Antibody Fv design against a YjgF-like protein

Target, a YjgF-like protein from leotiomyceta (possibly one domain of it): MKAISPTRAPATIGPYVHAIVHKDLVFTTACIPLDPESMKLVPGDAETQLRRIFENLKIILGEAGTTLDRIIKQNVYLTDFEGQFEAFNKVSREYLGEHKPARATMRVLGLPKGAEMGVDVVVAMPE

Starting Fv: VH: QVQLQQSGAELVRPGTSVKVSCKASGYLKKLPLTEWIKQRPGQGLEWIGVINTLTGRTNYNEKFRVKATLTADKSSSTAYMQLSSLTSDDSAVYFCARYRFAYWGQGTLVTVSA VL: DIVMTQAAPSVPVTPGESVSISCRSSKSLGYGGRNANIFWFLQRPGQSPQVLIYRVSNRASGVPDRFSGSGSGTAFTLRISRVEAEDVGVYYCMQGEYDPLTFGSGTRLEIK

Computed backbone of the complex, before any changes:
């Protein structure tokens, strides 16, 4: 197994890594909308925060040697399901285009640092 | 008042090493990423690598992986780039940049003369 | 590595006119052809590069609104309306999406 700790990603806030590569699969941490420069949650609406989450996923997957269009599974964590679900679908389509991964979407009571949304993914390595 | 201050010009011999510094002021001191860029006289820009000054992690352009070593001293808010085994191809201006390239140092001229 | 191509090494312009500077990437950037991490810089003689545009179309702080960026996929454009004498210099595009970060070869803006 290979641990991924990207130079450009926000630092982890506990005893975990950004991703693990095992064989041809990549398993990521749940990304929240942290700005890697300020180390703070980005302000703004749900779409703005979700774009930051996807940019953080890009950083992690790039370091692992894969891309967003190889996502197999998304796990989506929302604190305000009704207010955030459509925003998630819009931003995910923006980043994934026609690619459609398996997905679990769920309401949660909270996320680290008071984040309102989080996403983790399982991704295939390129062939 | 917010700036990146680089060390002065260097005139060095082939085969030696040189260390360029980049000191941050103001709120730049708290930001993690410092990028390093090379520009040969009359030519374009090449990205050398990046260092996260909070974690010490680096990522290099493969072209520079052996040539350059990026380090940082968090207590002095200073990033460093060491260039080793210098040749005439290393003669260039070297820039540091921070905050998504919003701030650039003034550049450090390195001249390698036989 | 992603190659960024600026086909024009120089562009002459009459003060007050508008000009466009083109940049193409060897690979589609962004997601669905959108949200590419494209920068535009101006480097005046003897100076450090100065960021003008980030993420294709966002002006950096203090940059006049006569500078605009557009594009998607593999094709990106910097537009300068009502060119002024202070706009002379070399313009570089850069992709910030994948390491190694890569710059275009530069386009010199020349006032006639």
């Amino acid at each position: 197994m290979k641990a991924i700790s990207p130079t450009r990603a926000p630092a982890t806030i506990g005893p975990y890594v950004h991703a693990i590569v095992h064989k041809d699969l990549v398993f990521t941490t749940a990304c929240i909308p942290l700005d890697p420069e300020s180390m703070k949650l980005v302000p703004g609406d749900a779409e703005t925060q979700l774009r930051r989450i996807f940019e953080n996923l890009k950083i992690i997957l790039g370091e692992a040697g894969t891309t967003l269009d190889r996502i197999i599974k998304q796990n989506v964590y929302l604190t305000d399901f009704e207010g955030q679900f459509e925003a998630f679908n819009k931003v995910s389509r923006e980043y994934l285009g026609e690619h459609k991964p398996a997905r679990a979407t769920m309401r949660v009571l909270g996320l680290p640092k008071g984040a309102e949304m989080g996403v983790d993914v399982v991704v295939a390595m390129p062939e | 008042q917010v700036q990146l201050q680089q060390s002065g010009a260097e005139l060095v011999r082939p085969g030696t090493s040189v260390k360029v510094s980049c000191k941050a002021s103001g709120y730049l001191k708290k930001l993690p990423l410092t990028e390093w860029i090379k520009q040969r006289p009359g030519q374009g820009l090449e990205w050398i690598g990046v260092i996260n000054t909070l974690t010490g992690r680096t990522n290099y352009n493969e072209k520079f992986r052996v040539k350059a070593t990026l380090t940082a001293d968090k207590s002095s808010s200073t990033a460093y780039m060491q260039l080793s085994s210098l040749t005439s191809d290393d003669s260039a201006v070297y820039f540091c940049a921070r905050y998504r390239f919003a701030y650039w140092g003034q550049g450090t001229l390195v001249t390698v003369s036989a | 590595d992603i190659v960024m191509t600026q086909a024009a090494p120089s562009v002459p312009v009459t003060p007050g006119e508008s000009v466009s500077i083109s940049c193409r990437s060897s690979k589609s950037l962004g997601y669905g052809g959108r949200n590419a991490n494209i920068f535009w810089f101006l480097q005046r003689p003897g100076q450090s590069p100065q960021v003008l545009i980030y993420r294709v179309s966002n002006r950096a702080s203090g940059v006049p609104d006569r500078f605009s960026g557009s594009g998607s996929g593999t094709a990106f454009t910097l537009r300068i309306s009502r060119v002024e004498a202070e706009d002379v210099g070399v313009y570089y595009c850069m992709q910030g999406e994948y390491d190694p970060l890569t710059f275009g070869s530069g386009t010199r803006l020349e006032i006639k």

The site combines loops and helices. The heavy chain (HC) faces a loop carrying Ser5, Thr7 and Arg8 and another carrying Asp35 and Glu37. The light chain (LC) also reaches Arg8 and lies against the helical residues Lys58, Glu94 and Tyr95. Residues marked HC or LC are the antibody's, numbered sequentially along each chain, and unmarked residues are the target's. All structures and binding effects here are predicted from modelled interfaces, and none is measured. Each step modifies the best design so far, initially the starting Fv, and is compared with it.

Step 1. Due to HC Pro32→Lys + HC Val50→Pro + HC Tyr99→Gln, the predicted interaction is severely undermined. HC Pro32 and HC Tyr99 originally rest against Glu37, and HC Val50 against Thr7 and Arg8. The variant has no reliable placement on the target. Proline may distort the strand at HC 50, and glutamine gives up an aromatic surface, but the effects cannot be separated.

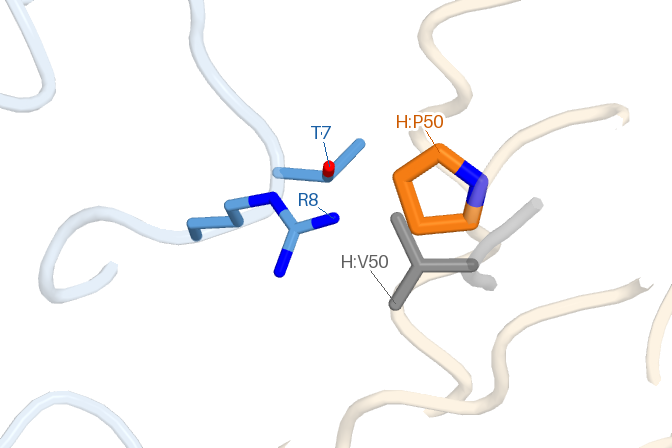
HC Val50→Pro beside Thr7 and Arg8, with the old side chain gray, the new one orange and target residues blue. These views use one predicted model apiece and draw its polar contacts as dashes; the discussion ignores those that don't recur across predictions.

Step 2. For this binder, HC Gly56→Asp + LC Gly33→Ser is predicted to be roughly binding-neutral. Neither position holds a lasting contact before or after, which probably explains the tolerance. Elsewhere, HC Leu31 settles against Glu37, while HC Arg57 loses its hydrogen bond to the Ser5 backbone. The substitutions are not kept.

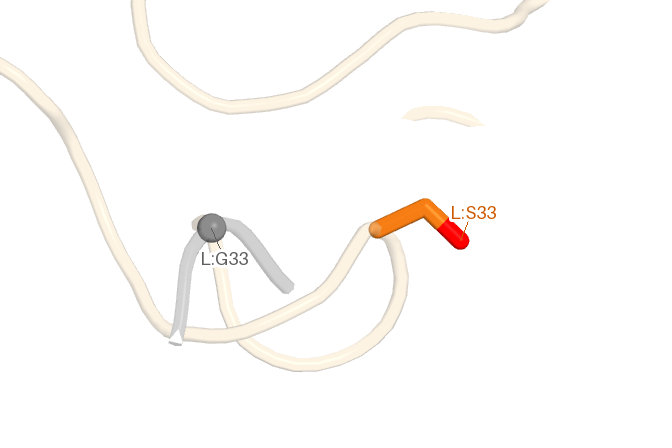
LC Gly33→Ser, with the old binder laid onto the new pose and no target residue near enough to draw.

Step 3. The HC Ile51→Trp + LC Asp99→Lys variant is expected to bind far less strongly than the best design so far. HC Ile51 only grazes Thr7, but LC Asp99 forms a salt bridge with Arg8. No dependable complex emerges for the variant. Lysine facing arginine would turn attraction into repulsion, and the bulky tryptophan may also disturb CDR-H2.

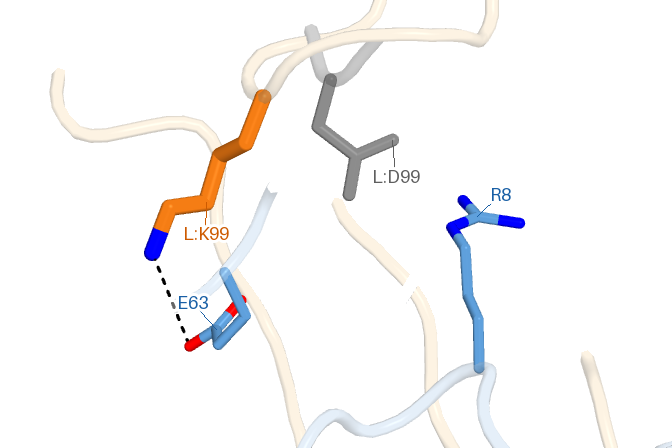
LC Asp99→Lys with Arg8 and Glu63.

Step 4. Due to HC Asn52→His + HC Arg100→Tyr + LC Tyr31→Phe, the modelled interaction is greatly weakened. These substitutions touch separate parts of the interface: HC Asn52 hydrogen-bonds to the Thr7 backbone, HC Arg100 pairs with Asp35, and LC Tyr31 lies against Lys58, Glu94 and Tyr95. The variant's pose is uncertain, so even the small loss of the LC tyrosine hydroxyl cannot be judged alone.

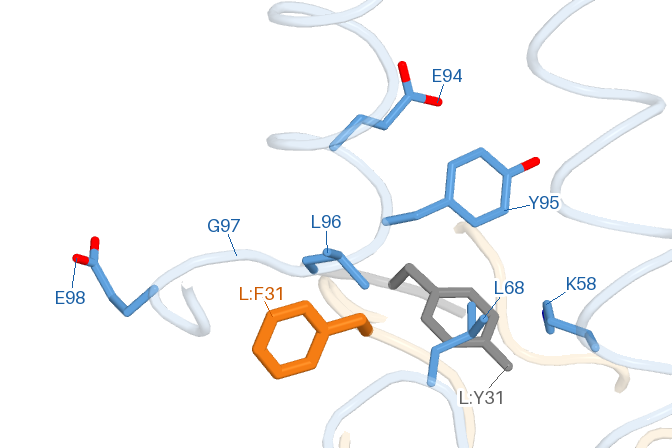
LC Tyr31→Phe among target residues including Lys58, Glu94 and Tyr95.

Step 5. For this binder, HC Glu35→Ser + HC Arg57→Ile sharply hinders predicted binding. HC Glu35 is the other acidic partner of Arg8, while HC Arg57 runs along Ser5 and Thr7 and bonds to the Ser5 backbone. Serine is short and uncharged, and an isoleucine side chain cannot donate a hydrogen bond. These losses plausibly explain why no convincing pose is found.

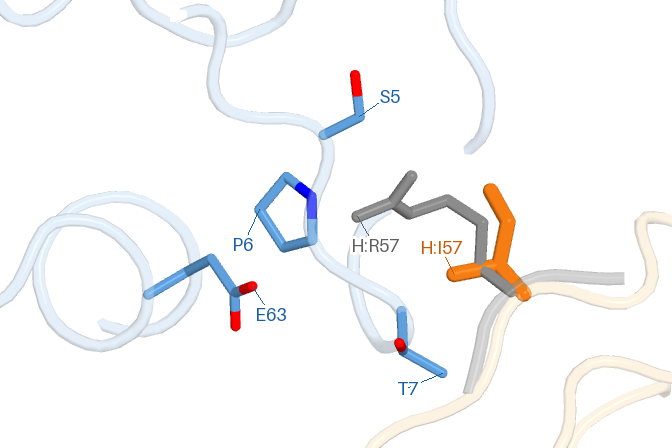
HC Arg57→Ile near Ser5, Pro6 and Thr7, with the variant laid onto the earlier design's pose.

Step 6. The HC Val50→Tyr + HC Arg100→Lys variant is predicted to bind much less strongly than the best design so far. Its position on the target is unresolved. Tyrosine may crowd the space where HC Val50 meets Thr7 and Arg8. Lysine keeps the charge that HC Arg100 offers Asp35, but lacks arginine's reach and flat hydrogen-bonding group. Either change could be responsible.

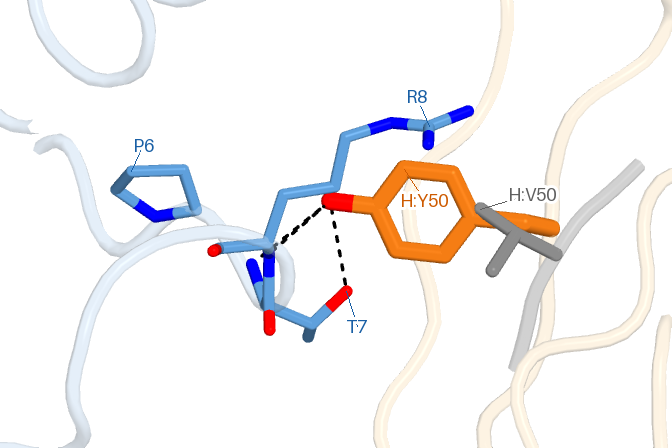
HC Val50→Tyr beside Pro6, Thr7 and Arg8.

Step 7. Due to HC Thr58→Phe + HC Asn59→Val, the predicted interaction is undermined. HC Thr58 bonds to Thr7 through its backbone, and HC Asn59 just brushes the same residue. A backbone bond can in principle survive substitution, so the more hydrophobic pair may act by shifting this edge of CDR-H2. The variant's pose is too uncertain to confirm that.

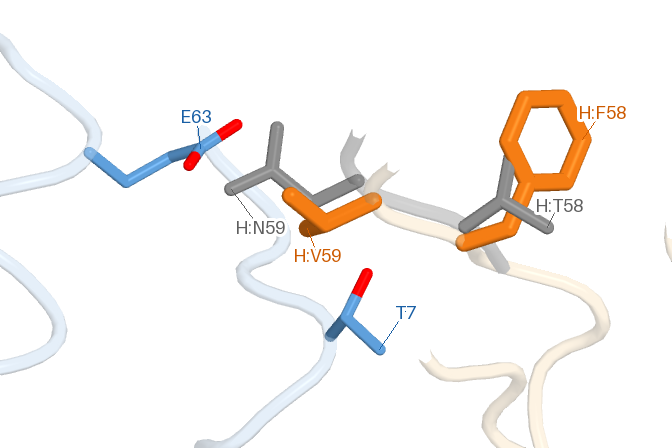
HC Thr58→Phe + HC Asn59→Val with Thr7 and Glu63.

Step 8. For this binder, HC Asn52→Lys + HC Tyr99→Phe is expected to hinder binding badly. The variant has no trustworthy pose. Phenylalanine preserves the ring that HC Tyr99 sets against Glu37, though not its hydroxyl. Lysine replaces the compact amide bonded to the Thr7 backbone with a long, charged chain. Together with step 4, this suggests that larger residues fit poorly at HC 52, although neither step isolates it.

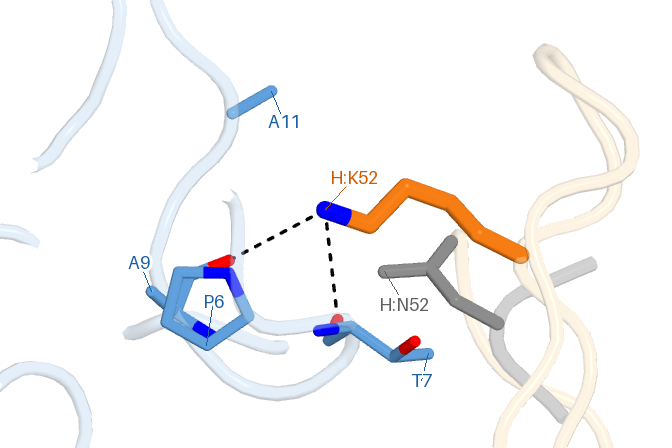
HC Asn52→Lys beside Pro6, Thr7, Ala9 and Ala11.

Step 9. The HC Arg100→Tyr + LC Glu97→Trp variant has far weaker predicted binding than the best design so far. HC Arg100 pairs with Asp35, and LC Glu97 with Lys58. Neutral aromatic rings can replace neither salt bridge, and the variant finds no settled placement. Any benefit from removing the positive charge of HC Arg100 near Arg52 appears to be outweighed.

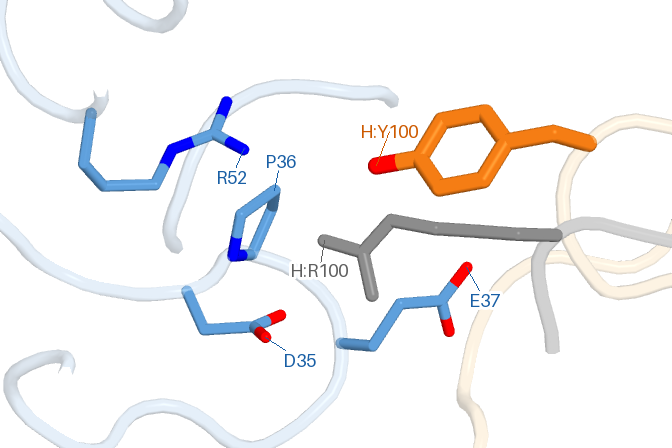
HC Arg100→Tyr with Asp35, Pro36, Glu37 and Arg52.

Step 10. Due to LC Gly33→Ser + LC Asn35→His, the predicted interaction is reinforced. The new side chains do little directly: LC Ser33 grazes Arg51 and Glu94, and LC His35 loses the faint contacts of the asparagine. Between them, however, LC Arg34 gains a salt bridge with Glu55 and a hydrogen bond to Tyr95, despite approaching the like-charged Lys58. A rearrangement of CDR-L1 may therefore underlie the gain. Both substitutions are carried forward.

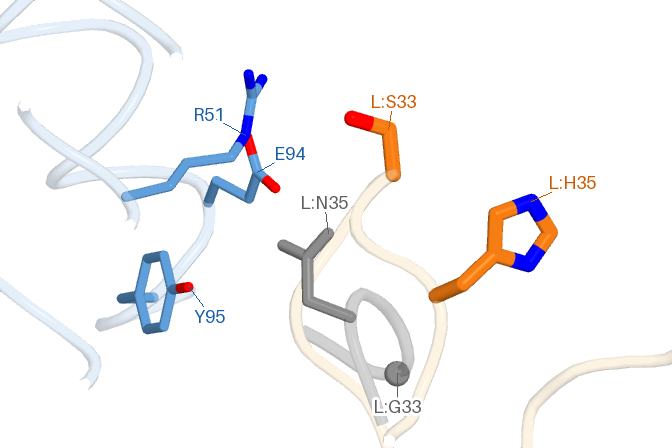
LC Asn35→His + LC Gly33→Ser near Arg51, Glu94 and Tyr95.

Step 11. For this binder, HC Leu54→Tyr + HC Thr55→Asn strongly hinders modelled binding. Neither original residue holds a persistent contact, yet the variant cannot be placed with confidence. The contacts do not explain this result.

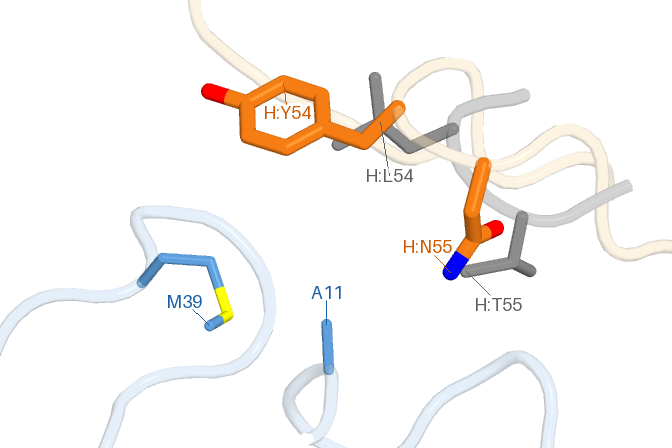
HC Thr55→Asn + HC Leu54→Tyr near Ala11 and Met39.

Step 12. The HC Leu54→Tyr + HC Arg100→Tyr variant is expected to bind less strongly than the best design so far. HC Tyr54 finds no stable partner. HC Tyr100 hydrogen-bonds to Asp35 and lies against it and Glu37, so the ring can fit, but a neutral hydroxyl is probably a poor exchange for the salt bridge. Other contacts also disappear: HC Val50 with Thr7, LC Arg34 with Glu55, and a backbone bond between LC Gly32 and Glu94.

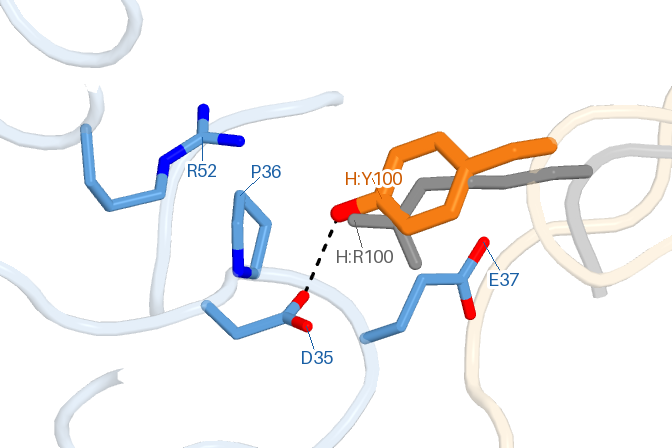
HC Arg100→Tyr alongside Asp35, Pro36, Glu37 and Arg52.

Step 13. With HC Leu31→Gly + LC Gly96→Ser, the predicted interaction is essentially undisturbed. HC 31 only skims Glu37 with either residue, and LC 96 stays clear of the target. LC Tyr31 trades Lys58, Leu68 and Tyr95 for Asp69, while LC Ser33 gains contact with Tyr95 and a bond to the Glu94 backbone. These exchanges seem to balance, and the substitutions are dropped.

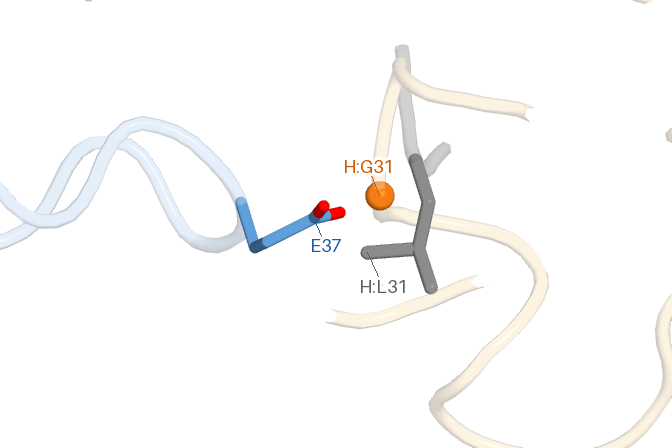
HC Leu31→Gly beside Glu37.

Step 14. For this binder, HC Pro32→Gly + LC Arg34→Ile helps predicted binding. Both positions end up touching the target less. HC Gly32 hardly reaches Glu37, and LC Ile34 only brushes Glu94, giving up the arginine's bonds to Glu55, Glu94 and Tyr95. However, the backbone of HC Leu33 now bonds to Glu37, and LC Tyr31 leaves Tyr95 for Thr67 and Asp69. HC Arg57 and LC Gly32 lose their bonds to Ser5 and Glu94, respectively.

Glycine may free CDR-H1 to make the new bond, and removing the arginine may relieve repulsion from Lys58, though neither effect is isolated. The salt bridge gained in step 10 appears dispensable here. Both substitutions are kept.

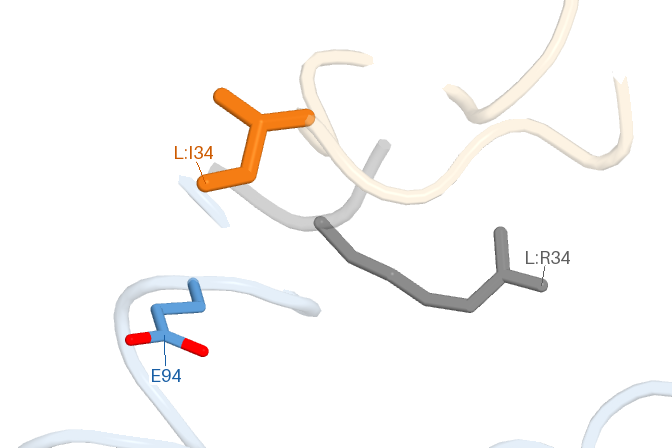
LC Arg34→Ile near Glu94, with the old binder laid onto the new pose.

Step 15. The HC Leu31→Ile + HC Leu54→Ile + HC Thr58→Ser variant is predicted to bind less strongly than the best design so far. HC Ile31 gains contact with Glu37 and Ser38, and HC Ser58 retains the backbone bond to Thr7. HC Leu54, which by now rests on Ala11, becomes an isoleucine that merely grazes Glu37. That lost packing is a possible cause, showing how even a change in side-chain branching may matter.

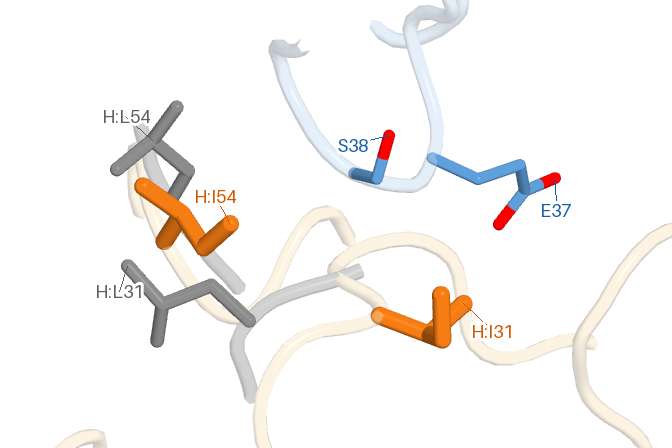
HC Leu31→Ile + HC Leu54→Ile near Glu37 and Ser38, with the old binder laid onto the new pose.

Step 16. Due to HC Leu31→Lys + HC Leu54→Tyr + HC Thr55→Asn, the modelled interaction is reinforced. HC Lys31 and HC Asn55 remain marginal contacts of Glu37 and Ala11, respectively. HC Tyr54 exchanges the leucine's contact with Ala11 for packing against Glu37 and Met39 and hydrogen bonds to the backbone of Glu37 and Ser38. A ring tipped with a hydroxyl suits this exposed stretch of loop.

The same HC 54 and HC 55 pair fares very poorly in step 11, so its value seems to depend on HC Lys31, the step 14 substitutions, or both. All three substitutions are carried forward.

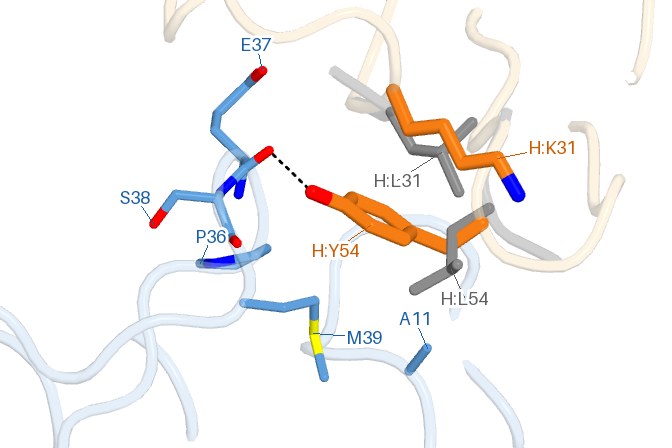
HC Leu54→Tyr + HC Leu31→Lys with Ala11 and the loop from Pro36 to Met39.

Step 17. For this binder, HC Leu33→Arg + HC Tyr54→Lys + HC Arg100→Leu greatly hinders predicted binding. HC Leu33 touches both Arg8 and Glu37, so arginine there could bring like charges together. The other substitutions remove the ring and hydroxyl of HC Tyr54 and the salt bridge to Asp35. No credible pose remains, and the cost cannot be apportioned.

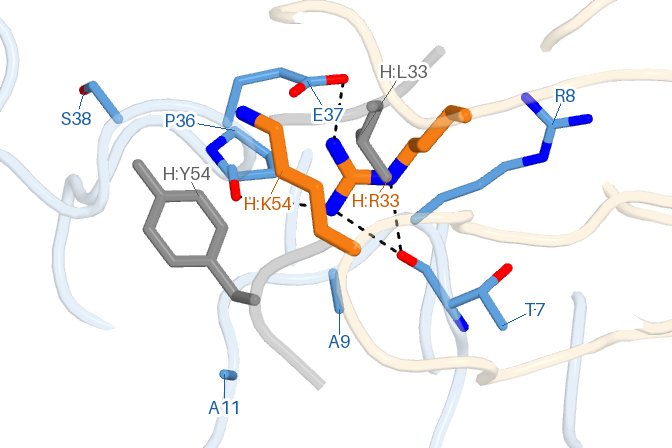
HC Leu33→Arg + HC Tyr54→Lys among target residues including Thr7, Arg8, Glu37 and Ser38.

The best design overall comes from step 16. It has a confidently modelled interface and far better predicted binding than the start. It carries HC Leu31→Lys + HC Pro32→Gly + HC Leu54→Tyr + HC Thr55→Asn + LC Gly33→Ser + LC Arg34→Ile + LC Asn35→His.

Final Fv: VH: QVQLQQSGAELVRPGTSVKVSCKASGYLKKKGLTEWIKQRPGQGLEWIGVINTYNGRTNYNEKFRVKATLTADKSSSTAYMQLSSLTSDDSAVYFCARYRFAYWGQGTLVTVSA VL: DIVMTQAAPSVPVTPGESVSISCRSSKSLGYGSIHANIFWFLQRPGQSPQVLIYRVSNRASGVPDRFSGSGSGTAFTLRISRVEAEDVGVYYCMQGEYDPLTFGSGTRLEIK

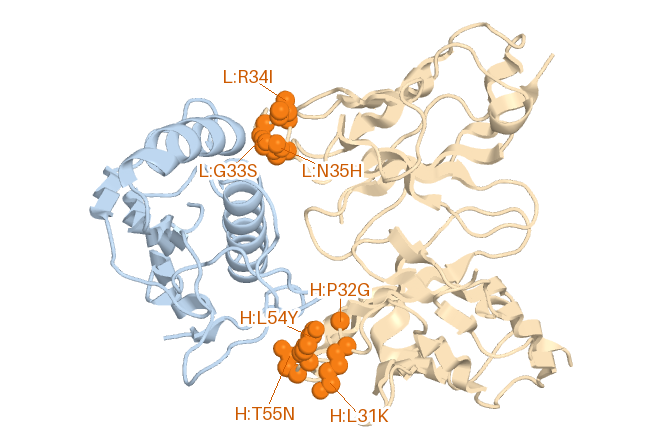
The whole final complex, with the target pale blue, the binder pale orange and side chains that differ from the start as orange spheres.

For this target, the predictions favor a binder that surrounds Arg8 with acids at HC 35 and LC 99 and aliphatic side chains at HC 33, HC 50 and LC 101. Beside these, a compact asparagine at HC 52, the backbone of HC 58 and the long side chain of HC Arg57 hold Thr7. On the acidic loop, they favor HC Arg100 against Asp35, with Glu37 held by a salt bridge from HC Arg98 and by packing and backbone bonds from HC Leu33 and HC Tyr99. Tyrosine at HC 54 extends this patch to Met39, but is favored only in the setting that includes HC Lys31 and HC Gly32.

On the helical side, the predictions favor an acid at LC 97 for Lys58 and neutral hydrogen-bonding residues in CDR-L1. In the final model, LC Ser33 and LC His35 engage Glu94 and Tyr95, LC Asn37 bonds to Glu55, and LC Tyr31 rests on nearby Thr67 and Asp69. The predictions disfavor positive charge beside Arg8, bulk at HC 50 or HC 52, and replacing HC Arg100 or the acidic partners of Arg8 and Lys58. Because every step combines substitutions, these preferences for individual positions remain inferences.